The binder covers a mixed surface on a STAS domain-containing protein from Thermonema, where exposed aromatic and aliphatic side chains lie among polar loops and a glutamate-bearing helix.

Target sequence: MLSVYECLLLHHSSVREEEHCRTLTLSGFPEESMLADALQCFMKEEEQQAPKPWWIFDFSRLSLLDWSSFQLLGKTLSCRVEHCPPVNGLIFVLPENPFVRVWLEEVLQEVEEEVPVYYVCSCQEAWQLVKKVL

Starting design, an 89-residue minibinder: NYNSKNNRVLPAGEDKIIVVPIARSRKKGQYYVGTAVLDKDGEKDLDHEILATADANDPNAKEILKKKAEELDVPEDVRQAMLELIENI

All structures and binding effects here are computed, and only experiments could confirm them. Each candidate is made from, and compared with, the best design so far, called the reference. Mutations are always in the binder, and the partners they touch are the target's.

Candidate 1 makes the loop mutations R26A and K27H. R26 salt-bridges target E106 and hydrogen-bonds to Q109, while K27 grazes E105 and Q109. Before this pair goes on an order sheet, is it predicted to hurt binding?

Result: Yes, predicted binding suffers. A26 keeps only a backbone hydrogen bond to E106, and H27 makes glancing contacts. Losing arginine's charge and reach beside an acidic helix is the likely cost.

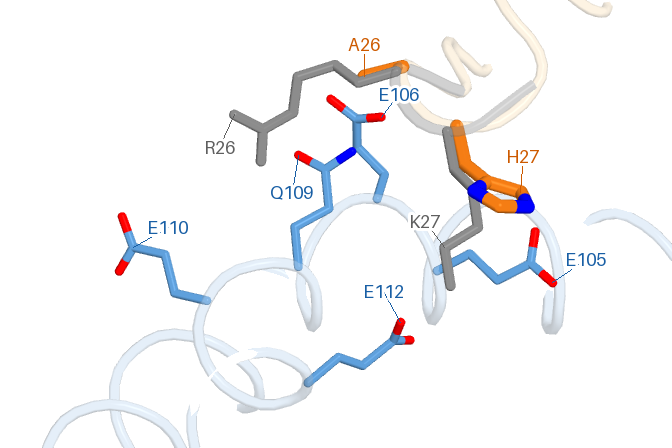
R26A and K27H near target E105, E106 and Q109, with old side chains gray, new ones orange and target residues blue. Each close-up shows one of several predicted models, with close polar atoms joined by dashes; some don't hold up in repeat predictions, and the text doesn't count them.

Candidate 2 combines P21I, Y32W and I50Y. All three original strand residues touch target F99, with P21 also against W103, Y32 against V102 and I50 against P98. Does the trio improve predicted binding, or is it a liability?

Result: It is a serious liability in the model. The pose shifts: I21 trades W103 for L64, W32 trades V102 for W103, and Y50 loses P98. Three larger side chains may crowd F99.

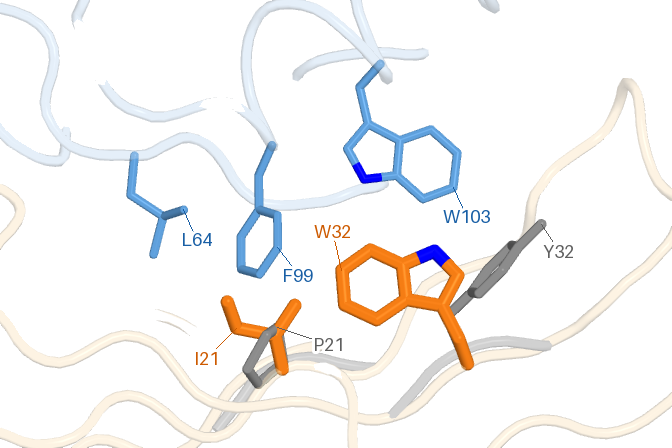
P21I and Y32W near target L64, F99 and W103, with the old binder laid onto the new pose.

Candidate 3 carries V19M and A36T, both in strands. V19 rests on target F29 and L64, and A36 just brushes N97. Could these mutations cost the binder some predicted grip?

Result: No, the predicted grip tightens, and this becomes the reference. M19 keeps both partners, while T36 meets L64 and hydrogen-bonds to N97. Threonine's methyl and hydroxyl plausibly suit this border between nonpolar and polar surface, though methionine may contribute.

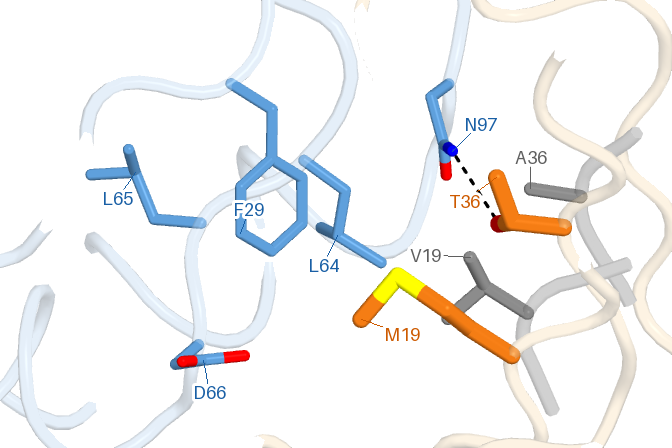
V19M and A36T beside target F29, L64 and N97.

Candidate 4 pairs R26F with D45S. R26 still engages target E106 and Q109; strand residue D45 lies against S63, bonding to it through the backbone, and hydrogen-bonds to N97. What is the expected affinity change?

Result: A predicted decrease. F26 leans on E106 without a salt bridge and loses Q109, while S45 keeps S63 but loses N97. Either lost polar link could be responsible.

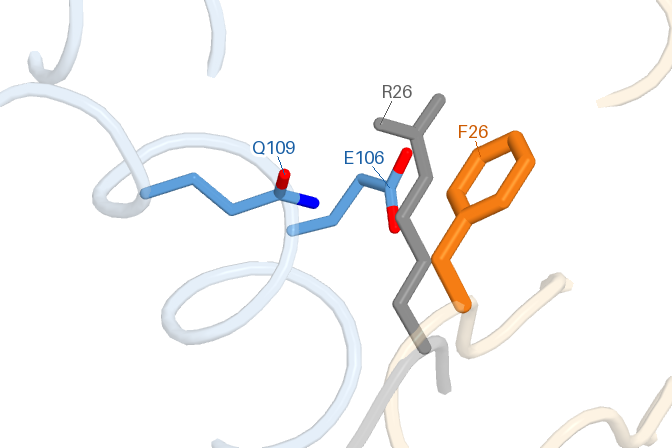
R26F beside target E106 and Q109.

Candidate 5 introduces R24L and L38H in neighbouring strands. R24 skims target V102 and E106, and L38 sits against F29. Should we expect binding to suffer?

Result: Yes, predicted binding suffers badly. The model finds no reliable pose, so contacts cannot explain the loss. Removing a positive charge near E106 and putting a polar ring beside F29 are both possible causes.

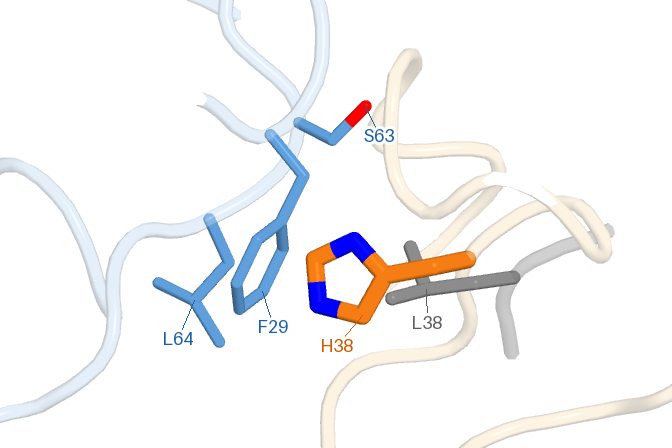
L38H near target F29, S63 and L64, with the variant laid onto the earlier design's pose.

Candidate 6 makes R26Q and V33L. R26 holds target E106 and Q109, whereas strand residue V33 hardly reaches F99. Is this a predicted improvement or a liability?

Result: A predicted liability. Q26 keeps the Q109 hydrogen bond but cannot form the salt bridge, and L33 remains peripheral. Alanine, phenylalanine and glutamine all lack arginine's charge, which suggests it matters, although each came with another mutation.

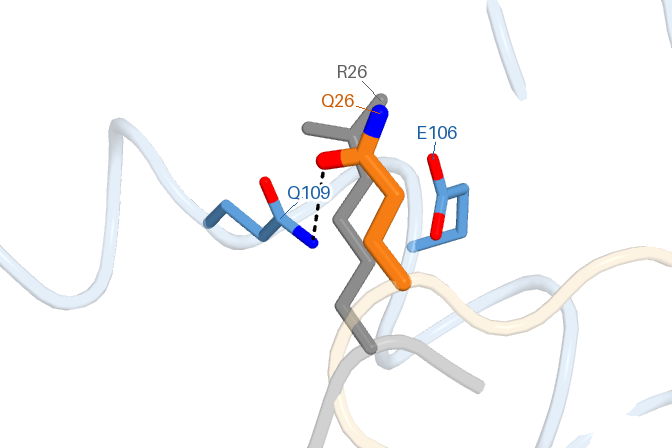
R26Q beside target E106 and Q109.

Candidate 7 combines D45L and I50T. D45 bonds to target S63 and N97, and I50 covers P98 and F99. Might the modelled grip weaken?

Result: Yes, the modelled grip loosens sharply. L45 lies against E96 and N97 with neither hydrogen bond, and T50 scarcely reaches F99. The pair probably fails to match the surface, removing polarity at a polar spot and nonpolar bulk at a greasy one.

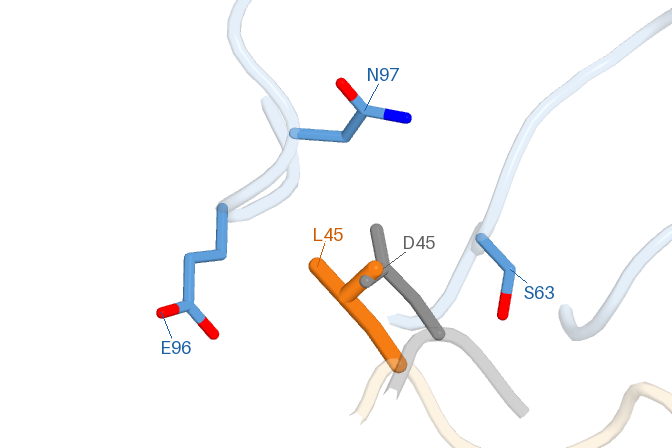
D45L among target S63, E96 and N97.

Candidate 8 changes the N-terminal loop with N1Y, Y2F and S4T. N1 grazes target D66, S4 grazes W67, and Y2 has no lasting contact in the reference. How is affinity expected to change?

Result: No predicted change to speak of, and the reference stays. None of the new residues settles on the target, so little seems to be gained or lost.

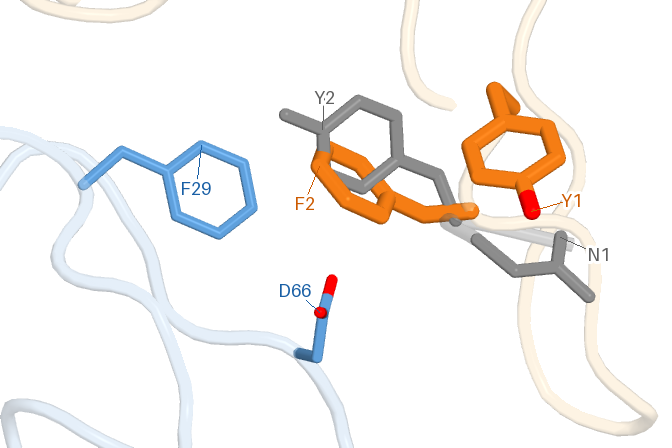
N1Y and Y2F near target F29 and D66, with the old binder laid onto the new pose.

Candidate 9 joins L38N to D45S. L38 touches target F29, and D45 bonds to S63 and N97. Would ordering this pair mean accepting weaker predicted binding?

Result: Yes, much weaker in the model. N38 leaves F29 to hydrogen-bond with S63, and S45 retains only a slight touch on S63. D45S accompanied a milder loss in candidate 4, hinting that leucine's nonpolar contact matters.

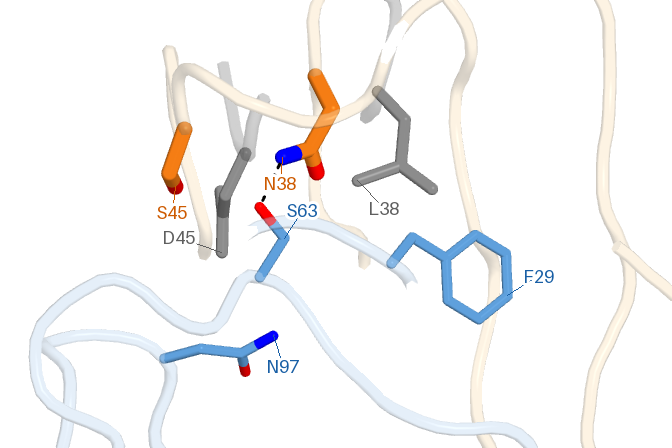
L38N and D45S near target F29, S63 and N97.

Candidate 10 carries P21L and D45V. P21 nestles against target F99 and W103, while D45 links S63 and N97. Do the mutations help predicted binding or hinder it?

Result: They hinder predicted binding greatly. L21 trades W103 for L64, and V45 touches S63 but loses both hydrogen bonds. Earlier losses involving position 45 make valine the likelier cause, though it is not isolated.

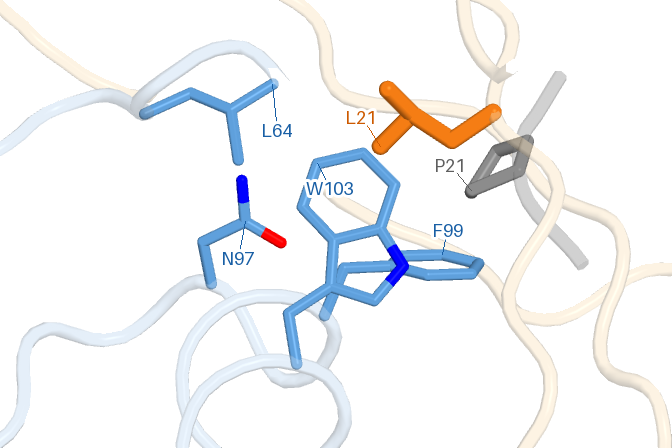
P21L near target L64, F99 and W103.

Candidate 11 introduces Y2E and P21R. Y2 has no stable partner, and P21 contacts target F99 and W103. Could the charges loosen the predicted grip?

Result: No, the predicted grip stays about as before, and neither mutation is kept. E2 finds no partner. R21 retains both aromatics and adds L64, a bond to L65's backbone and a salt bridge with D66. Binder M19 loses L64, perhaps offsetting those gains.

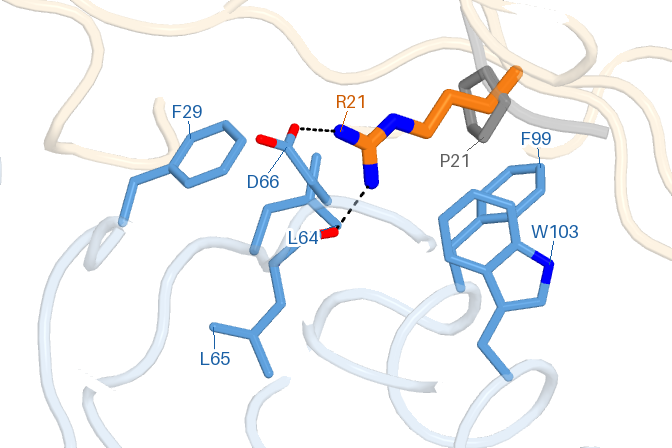
R21, from P21R, among target L64, L65, D66, F99 and W103.

Candidate 12 makes the strand mutations P21T, T35N and E49Q. P21 lies on target F99 and W103; T35 and E49 only skirt F99. What is the expected effect on affinity?

Result: A predicted increase, making this the reference. The mutated positions keep essentially the same contacts. Elsewhere, binder N6 gains W103 and binder E43 bonds to F29's backbone, while M19 and T36 lose L64. These shifts do not clearly explain the improvement.

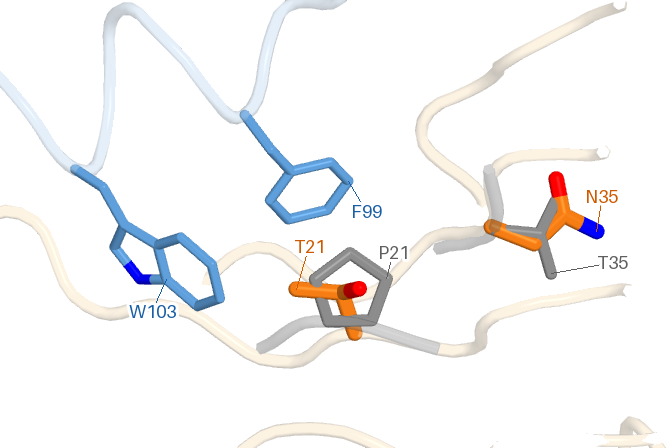
P21T and T35N near target F99 and W103.

Candidate 13 pairs I22M with K27T. Strand residue I22 brushes target W103, and K27 now salt-bridges E112. Before ordering, should we expect harm to binding?

Result: Yes, predicted binding falls steeply. M22 remains marginal, T27 merely grazes E105, and binder R26 stops resting on E106. As in candidate 1, removing positive charge from this loop is a plausible cause.

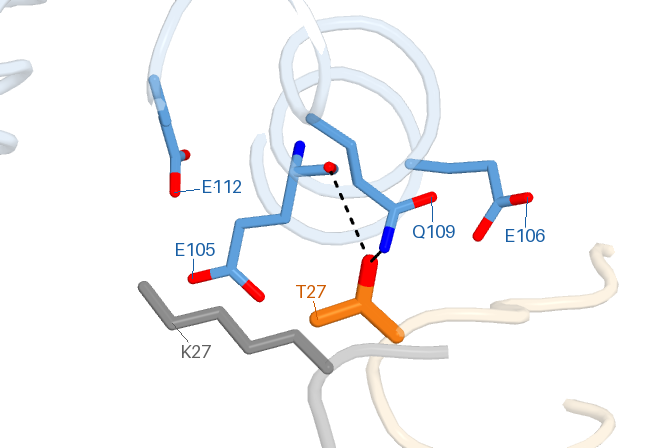
K27T near target E105, E106, Q109 and E112.

Candidate 14 combines Y2R and T21L. Y2 still lacks a steady partner, and T21 touches target F99 and W103. Is the pair a predicted asset or a liability?

Result: It improves predicted binding and becomes the reference. R2 lies along F29 and E31, hydrogen-bonds to P30's backbone and salt-bridges D66, while binder S4 and N7 bond to W67's backbone. L21 keeps both aromatics. Arginine may anchor the terminus as phenylalanine and glutamate did not, though leucine could share the credit.

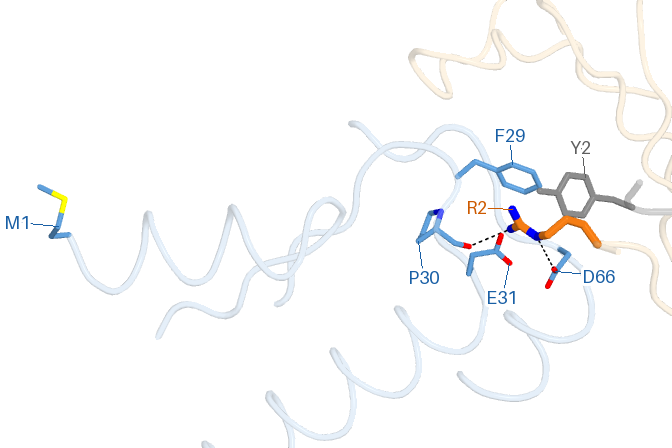
Y2R beside target F29, P30, E31 and D66.

Candidate 15 makes E43L and D45L. Strand residue E43 hydrogen-bonds to target H12 and F29's backbone and lies against G28. Both residues bond to S63 through their backbones. Could the predicted grip slip?

Result: Yes, the predicted grip loosens greatly. L43 keeps only the S63 bond, while L45 holds S63 and adds E96 and N97. Extra packing apparently cannot replace glutamate's hydrogen bonds.

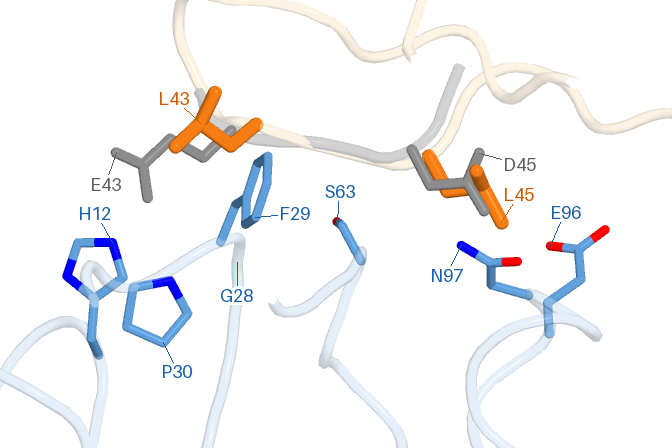
E43L and D45L near target H12, F29, S63, E96 and N97.

Candidate 16 carries L38D and H48Q. L38 contacts target F29, and strand residue H48 spans E96, N97 and P98. What affinity change is expected?

Result: A large predicted decrease. D38 abandons F29 for L64 and a hydrogen bond to S63, and Q48 makes no lasting contact. A polar residue at 38 again seems a poor exchange, though losing histidine's packing may also count.

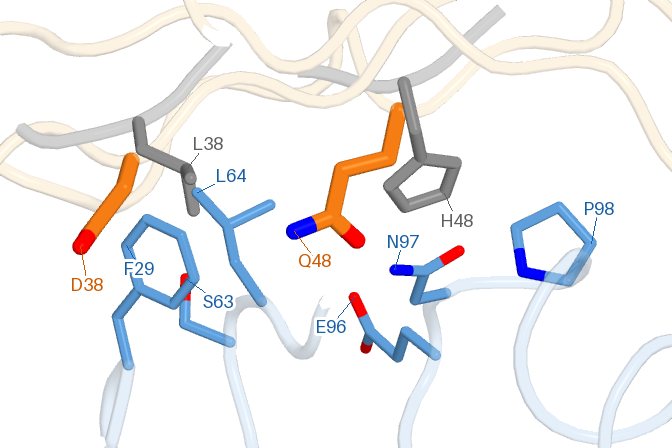
L38D and H48Q near target F29, S63, L64 and E96 to P98.

Candidate 17 introduces L21N and E43F. L21 rests on target F99 and W103, and E43 bonds to H12, F29 and S63. Is this pair predicted to hurt binding?

Result: Yes, predicted binding suffers heavily. N21 keeps both aromatics. F43 touches target S3 and F29 but retains only the S63 hydrogen bond, and binder R2 loses F29, P30 and E31. Glutamate's missing bonds are again the likely cost.

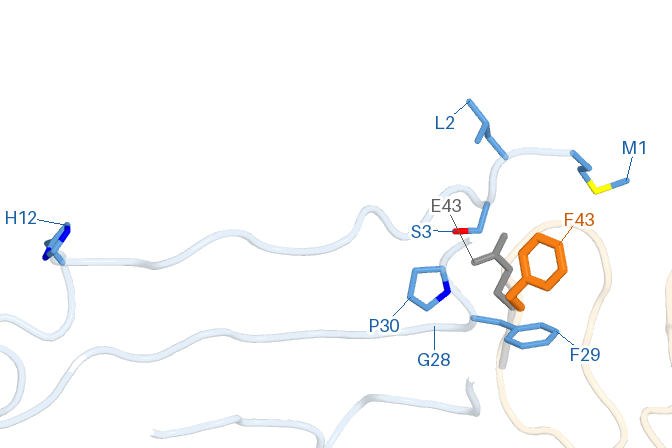
E43F near target S3, H12 and F29.

The overall best is candidate 14, carrying Y2R, V19M, P21L, T35N, A36T and E49Q. It is predicted to bind far better than the start, with a confidently modelled interface.

Final sequence: NRNSKNNRVLPAGEDKIIMVLIARSRKKGQYYVGNTVLDKDGEKDLDHQILATADANDPNAKEILKKKAEELDVPEDVRQAMLELIENI

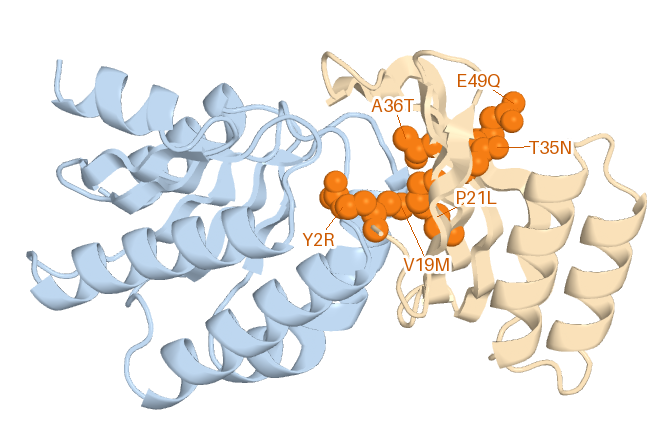
The final complex, with the target pale blue, the binder pale orange and side chains that differ from the start as orange spheres.

The predictions favor nonpolar cover for the target's exposed hydrophobic residues: binder M19 and L38 on F29, L21 and A23 on W103, Y32 on V102, and L21 and I50 on F99. Position 21 accepts varied chemistry. Around that core, they favor matched polar side chains: R2 toward target D66, T36 toward N97, E43 toward H12 and the F29 backbone, D45 beside S63, and H48 along E96 to P98. Positive charge at binder positions 26 and 27 appears to suit the acidic helix, where the final R26 bonds to Q109 and K27 salt-bridges E105.

Because mutations came in groups, these preferences are inferences. The predictions argue against neutralizing 26 or 27, making 38 polar, making 43 hydrophobic, replacing D45, or enlarging several side chains around target F99 at once.